# Tuning a minibinder against a phosphotyrosine phosphatase domain

The starting design is a 93-residue minibinder that lays its third helix against a loop-rich surface of a phosphotyrosine protein phosphatase I domain-containing protein from the Terrabacteria group. All structures, gains, losses and neutral results here are computed estimates, not measurements.

Target sequence: MSKFQKVIFVCTGNTCRSPMAEVLFKSLQSDNSIQVLSRGLVVLFPEPSNPKAETVLKSHNLILENHTATPLMAEDIDDATLILAMTQSQKNNIIEDFGHPENVFTLKGFVGEEGDVTDPYGGDLIDYENCFAQLARLVKKTVIKINELD

Starting design: MKVERFPKGAKWKIKNGEYRLDVEISSEDGKLSFEIILYDKNGNILFSEKGETEEELKILSPEFYNVPEEMRSIIGSLIEQYSFYYPRFIRRQ

Folding the sequences together gives this model.
């Protein structure tokens, strides 16, 4: 029995890192048995993804369809929900605000690595491409680990 | 993390760990104005910037990159959300 039925990727604004991770997870999951979402911790407007993130996704034949930046809410989370934050600070904030400490990890921490997936804000397209490449590697490991927990 | 908004739609107070962030952003006659002040737990100013532009809001001070990464991400997200998407949000009203 799968321990997790839902995965939520979380970043600050839900316009770049977490939507890219969501699309990557969807592309790597062959049976769609796990629901995947992405959310933000600071979301002011229901806006689409960052144009540089969309450009990078498109160059890898991935499309973020109908994405609207959405805040993380308590209603998103139950005992079968895995929450993967991009940074340690985000992980700590999620646990403080929503609980569920056994279900909240950094993306790197979940796959046994140290460090954060840093925000490419202020960078150019190459910085967004490097962020994508890092996420692609980490999300692939994430899918493998979730399958092993079955 | 605590985020407080005020009804005028342009002020935010954010508390994140040991940091407090005050942001004020407004628009008038096609100009965007902003003031950002980041405080540590003792009330010392770690970073501040005030500016006005008719184009995209951007943080111009090089000292911004000495701000802790998590606070740079929060500041950047607020600036991005307001400067890129606010005109479209208003037009849909």
């Amino acid at each position: 029995m799968s321990k997790f039925q839902k995965v939520i990727f979380v970043c600050t604004g839900n316009t770049c890192r977490s939507p890219m991770a969501e699309v990557l997870f969807k592309s790597l999951q062959s049976d769609n048995s796990i629901q995947v979402l992405s959310r933000g911790l600071v979301v002011l407007f229901p806006e689409p993804s960052n144009p540089k993130a969309e450009t990078v996704l498109k160059s890898h034949n991935l499309i973020l369809e109908n994405h609207t930046a959405t805040p993380l809410m308590a209603e998103d989370i139950d005992d079968a929900t895995l929450i993967l934050a991009m940074t340690q600070s985000q992980k700590n904030n999620i646990i403080e605000d929503f609980g569920h400490p056994e279900n909240v990890f950094t993306l790197k921490g979940f796959v046994g690595e140290e460090g954060d997936v840093t925000d490419p804000y202020g960078g150019d397209l190459i910085d967004y491409e490097n962020c994508f490449a890092q996420l692609a590697r980490l999300v692939k490991k994430t899918v493998i680990k979730i399958n092993e927990l079955d | 993390m605590k985020v407080e908004r005020f009804p005028k739609g342009a002020k935010w107070k954010i508390k994140n760990g040991e940091y407090r962030l005050d942001v004020e952003i407004s628009s008038e006659d096609g100009k965007l104005s902003f003031e950002i002040i980041l405080y540590d737990k003792n009330g010392n100013i770690l970073f501040s910037e005030k500016g006005e532009t008719e184009e995209e809001l951007k943080i111009l001070s090089p000292e911004f990159y000495n701000v802790p990464e998590e606070m740079r991400s929060i500041i950047g997200s607020l600036i991005e959300q307001y400067s890129f998407y606010y005109p479209r949000f208003i037009r849909r009203q």

Along helix 3, binder Ser73, Glu80 and Gln81 hydrogen-bond to the target, while Leu78 joins Trp12 of strand 2 against target Leu44. Each trial mutates the binder and is compared with the parent sequence, the best design up to that point.

## Trial 1

Binder Met1 touches target Leu41, Val42 and Asp97, and binder Tyr85 lies against target Glu47. What does Met1→Arg + Tyr85→Gly do?

Prediction: Binding is essentially unchanged, and the parent stays. Arg1 forms a salt bridge with Asp97 and hydrogen-bonds to the target backbone, while Gly85 makes little contact. The two effects may cancel.

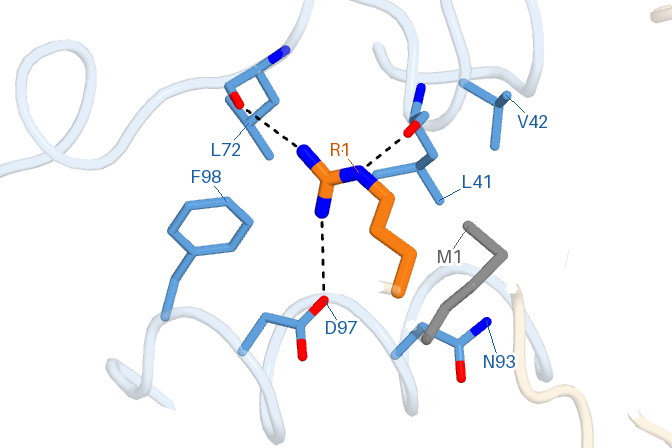
Met1→Arg near target Leu41, Val42 and Asp97, with the old side chain gray, the new one orange and target residues blue. In every panel, a dashed line is a polar contact in that particular model; the description keeps to bonds found in a majority of the models.

## Trial 2

Glu70, on helix 3, rests against target Ser89. How does the charge reversal Glu70→Arg fare?

Prediction: The loss is large, and no reliable pose emerges. The contact with Ser89 alone does not explain it.

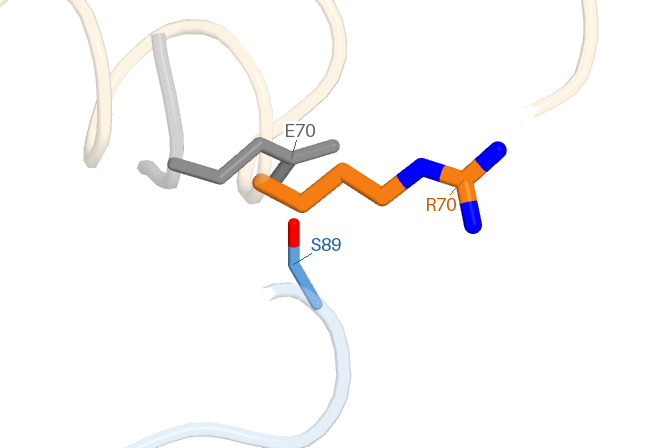
Glu70→Arg beside target Ser89.

## Trial 3

On helix 3, Gly76 grazes target Tyr121, and binder Phe89 has no consistent partner. What follows from Gly76→Val + Phe89→Gln?

Prediction: Computed affinity decreases sharply, and the binder's placement becomes uncertain. Branched valine may crowd Tyr121, though neither mutation is tested alone.

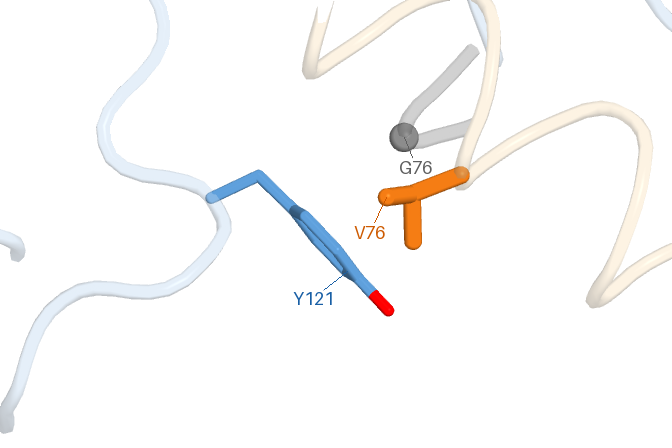
Gly76→Val beside target Tyr121.

## Trial 4

Lys2, on strand 1, makes no lasting target contact, while binder Ser77 sits against target Thr12. What about Lys2→Glu + Ser77→Glu?

Prediction: Binding is reduced, with no dependable pose. A long, charged glutamate may fit poorly in serine's small space.

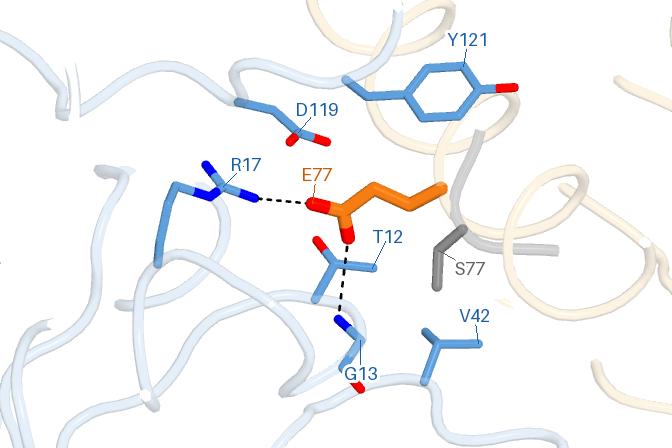
Ser77→Glu near target Thr12, Gly13 and Asp119.

## Trial 5

Binder Ser73 hydrogen-bonds to target Thr12, Arg17 and Asp119. What does Ser73→Asp change?

Prediction: A large gain makes this the parent sequence. Asp73 keeps the bond to Thr12 and forms a salt bridge with Arg17, an attraction that apparently outweighs repulsion from nearby Asp119.

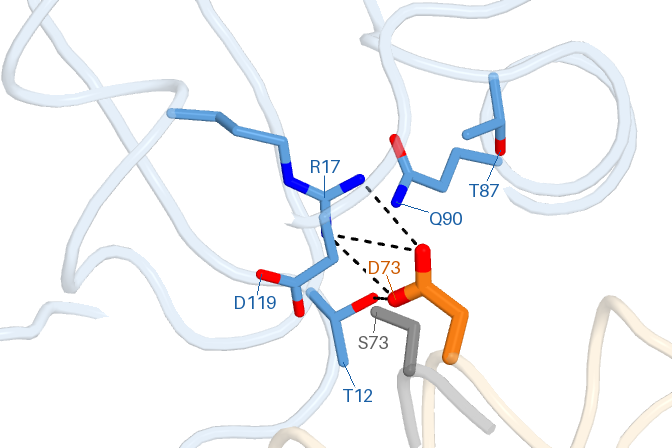
Ser73→Asp among target Thr12, Arg17 and Asp119.

## Trial 6

Binder Gln81 hydrogen-bonds to the backbone of target Val42 and Leu44, and binder Tyr85 now touches target Phe45. How does Gln81→Leu + Tyr85→Val compare?

Prediction: Binding is greatly reduced, and the pose is unresolved. Leucine's side chain cannot make those hydrogen bonds, a plausible cause, although valine may contribute.

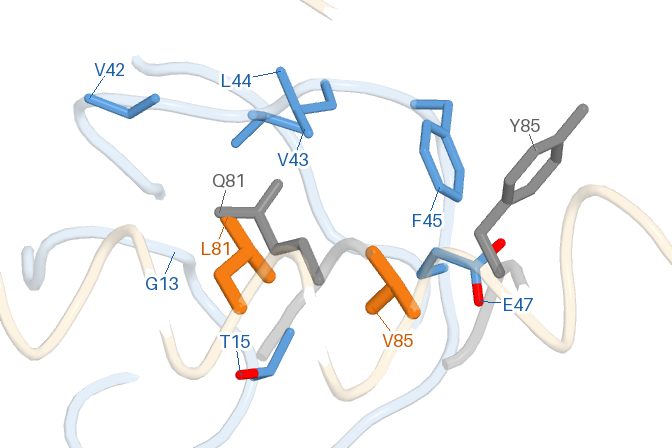
Gln81→Leu + Tyr85→Val near target Val42, Leu44 and Phe45.

## Trial 7

Binder Met1 contacts target Leu41, Val42, Asn93 and Asp97, while binder Phe84 covers target Thr15, Asn50 and Pro51. What comes of Met1→Arg + Phe84→His?

Prediction: Modelled affinity decreases steeply. Arg1 pairs with Asp97, and His84 retains only Asn50. Since Arg1 is tolerated in trial 1, lost packing at position 84 seems the likelier cause.

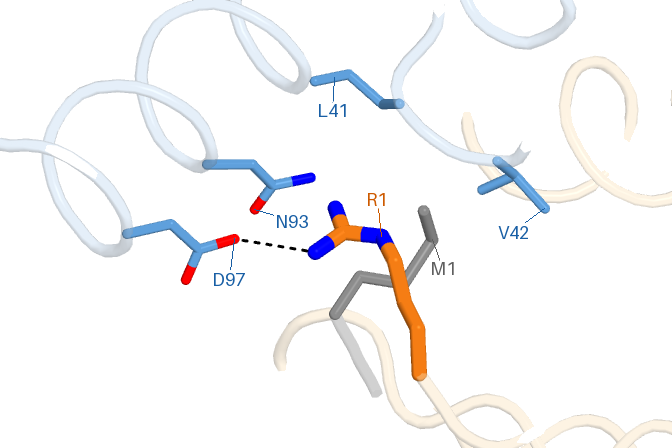
Met1→Arg near target Leu41, Val42 and Asp97, with the old binder laid onto the new pose.

## Trial 8

Arg88, late in helix 3, forms a salt bridge with target Glu47 and leans on target Pro48. What is the effect of Arg88→Leu?

Prediction: The result is a loss. Leu88 only brushes Glu47, so the missing charge pair probably matters.

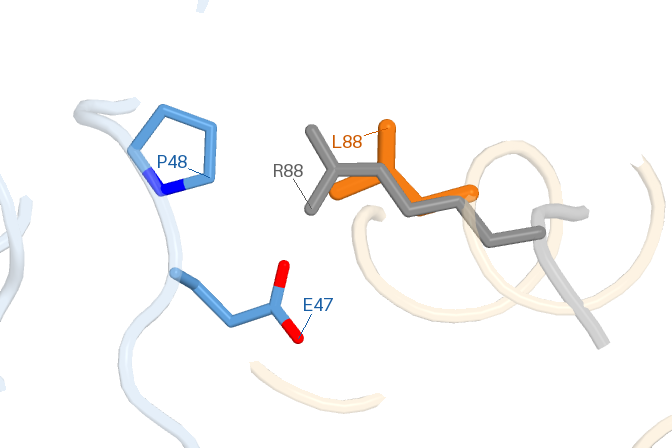
Arg88→Leu beside target Glu47 and Pro48.

## Trial 9

Binder Leu78 nestles against target Val42 and Leu44, while binder Ile79 scarcely reaches target Tyr121. How does Leu78→Ile + Ile79→Arg fare?

Prediction: Binding is improved, and both mutations enter the parent sequence. Their partners stay the same, so the contacts offer little explanation, although binder Asn16 gains a hydrogen bond to target Ser89.

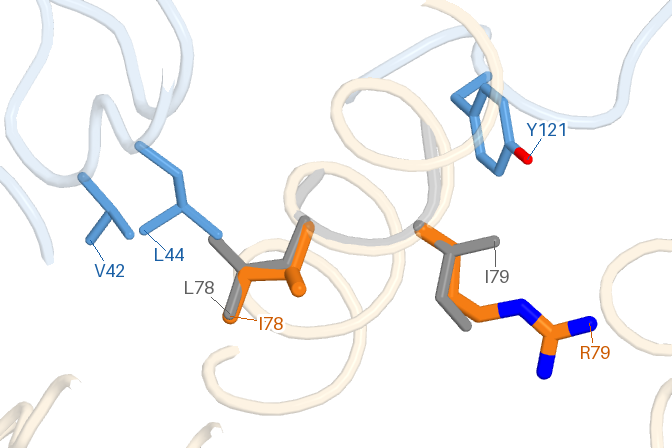
Leu78→Ile + Ile79→Arg with target Val42, Leu44 and Tyr121.

## Trial 10

Ile25, on strand 3, meets target Phe45, and binder Phe84 lies over target Glu47, Asn50 and Pro51. What happens with Ile25→Ala + Phe84→Arg?

Prediction: Binding is about the same, so the parent is retained. Ala25 loses Phe45, while Arg84 pairs with Glu47 and hydrogen-bonds to the backbone of target Pro48 and Ser49. These polar contacts may offset lost packing.

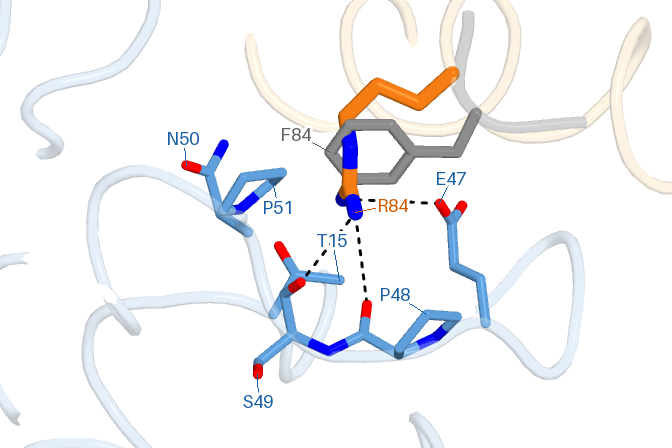
Phe84→Arg near target Glu47, Pro48 and Ser49.

## Trial 11

Binder Glu70 now only skims target Ser89. What does Glu70→Tyr do?

Prediction: Expected affinity decreases, even though the ring makes fuller contact with Ser89. Together with trial 2, this suggests a preference for an acidic residue that the contacts do not explain.

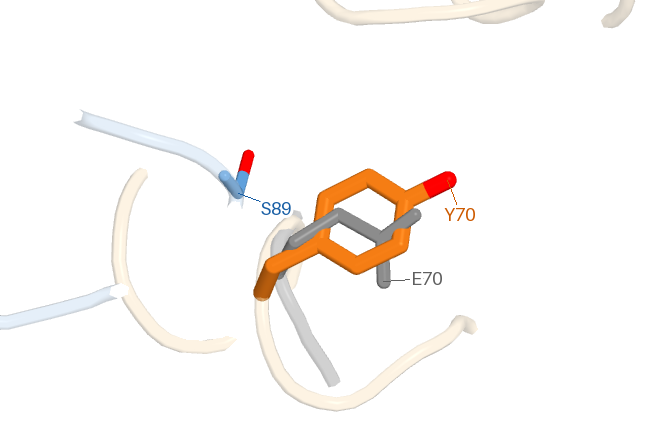
Glu70→Tyr beside target Ser89.

## Trial 12

Binder Gly76 and Glu80 border target Tyr121, and Glu80 hydrogen-bonds to target Thr15 and Asn50. What about Gly76→Ile + Glu80→Asn?

Prediction: A large loss follows. Both new residues touch Tyr121, but those hydrogen bonds disappear. Asparagine may be too short, and bulk at position 76 may also hurt, as suspected in trial 3.

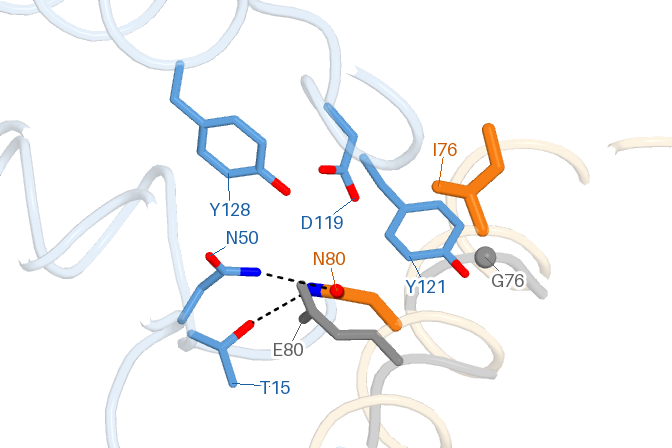
Gly76→Ile + Glu80→Asn near target Thr15, Asn50 and Tyr121.

## Trial 13

Binder Gln81 still bonds to the backbone of target Val42 and Leu44. How does the similarly sized Gln81→Met compare?

Prediction: Binding is strongly reduced. Met81 touches the same residues without hydrogen bonding, and the pose shifts. Glutamine's amide probably anchors the helix, which also fits trial 6.

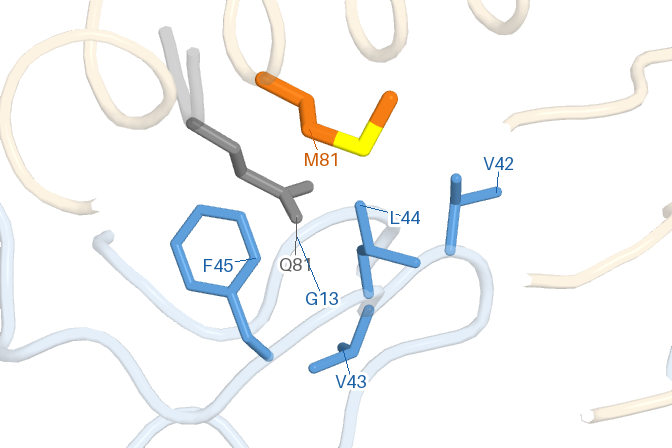
Gln81→Met beside target Val42, Val43 and Leu44.

## Trial 14

Asn16, on strand 2, hydrogen-bonds to target Ser89 and Asn93, while binder Tyr85 rests on target Phe45. What results from Asn16→Ser + Tyr85→Glu?

Prediction: Computed affinity increases, and both mutations are kept. Ser16 retains the Asn93 bond, and Glu85 touches Phe45 and the like-charged target Glu47. Binder Trp12 also reaches Phae45, which may help, but neither mutation can be credited alone.

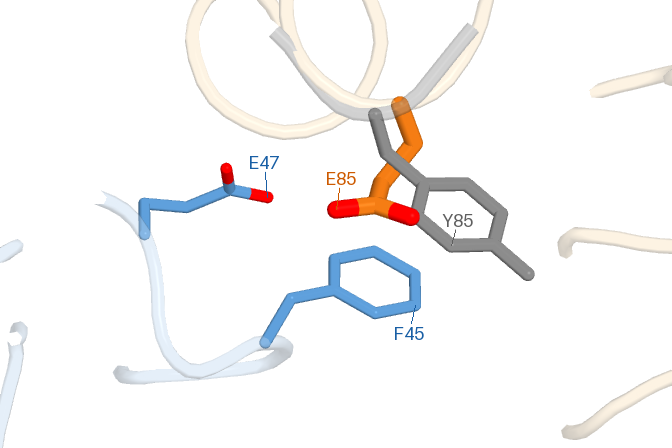
Tyr85→Glu beside target Phe45 and Glu47.

## Trial 15

Binder Trp12 spans target Leu44 and Phe45. What does Trp12→Val change?

Prediction: Binding is much reduced. Val12 reaches only Leu44, and is probably too small to cover this hydrophobic patch.

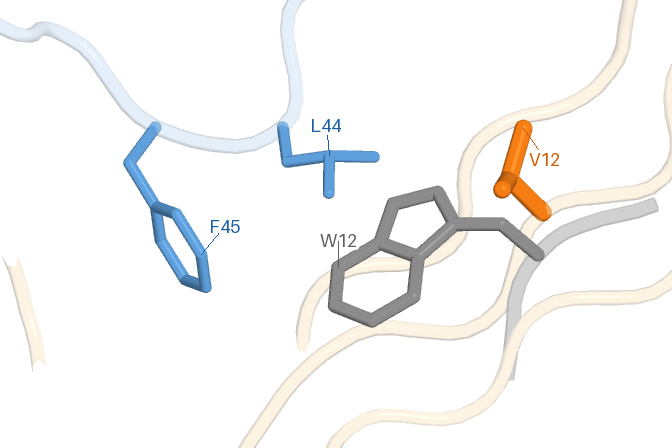
Trp12→Val beside target Leu44 and Phe45.

## Trial 16

Binder Trp12 covers target Leu44 and Phe45, and binder Ile78 meets target Val42 and Leu44. How does Trp12→Tyr + Ile78→Tyr fare?

Prediction: There is a large loss. Each tyrosine contacts only Leu44, and the binder shifts. Tyrosine may be too small at position 12, too bulky at 78, or both.

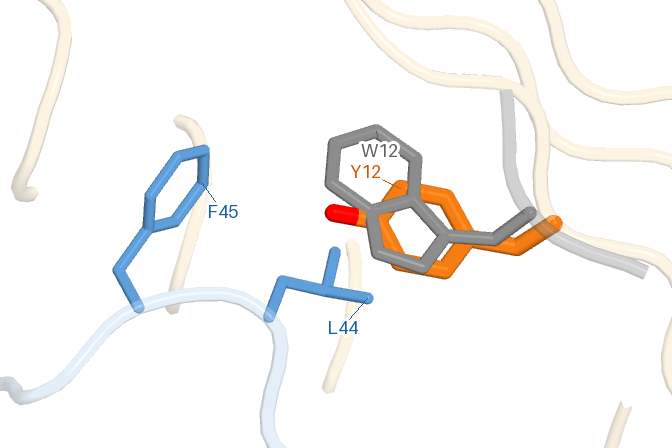
Trp12→Tyr beside target Leu44 and Phe45.

## What does this target want from a binder?

The best design carries Asn16→Ser + Ser73→Asp + Leu78→Ile + Ile79→Arg + Tyr85→Glu. Its predicted binding is greatly improved over the start, with a confidently modelled interface.

Final design: MKVERFPKGAKWKIKSGEYRLDVEISSEDGKLSFEIILYDKNGNILFSEKGETEEELKILSPEFYNVPEEMRDIIGSIREQYSFEYPRFIRRQ

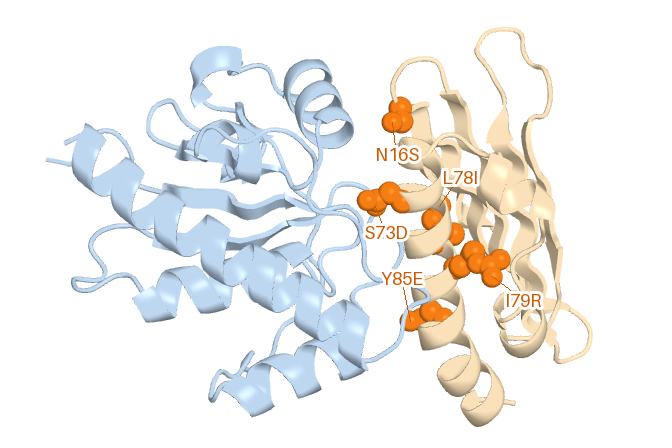
The whole final complex, with the target pale blue, the binder pale orange and side chains that differ from the start as orange spheres.

The predictions favor polar anchors along binder helix 3. Aspartate at 73 pairs with target Arg17, glutamine at 81 bonds to the backbone of target Val42 and Leu44, and arginine at 88 pairs with target Glu47. Single mutations support each of these, as well as glutamate at 70 and a broad tryptophan at 12 over target Leu44 and Phe45.

With less certainty, because the mutations come in pairs, they favor glutamate at 80 reaching target Thr15 and Asn50, an aliphatic residue at 78, and small residues at 76 and 77. Position 84 appears to accept phenylalanine or arginine, and 85 needs no aromatic ring.

The changes to avoid, by these estimates, are making the polar anchors hydrophobic, shrinking binder Trp12, and adding bulk at binder positions 76 to 78.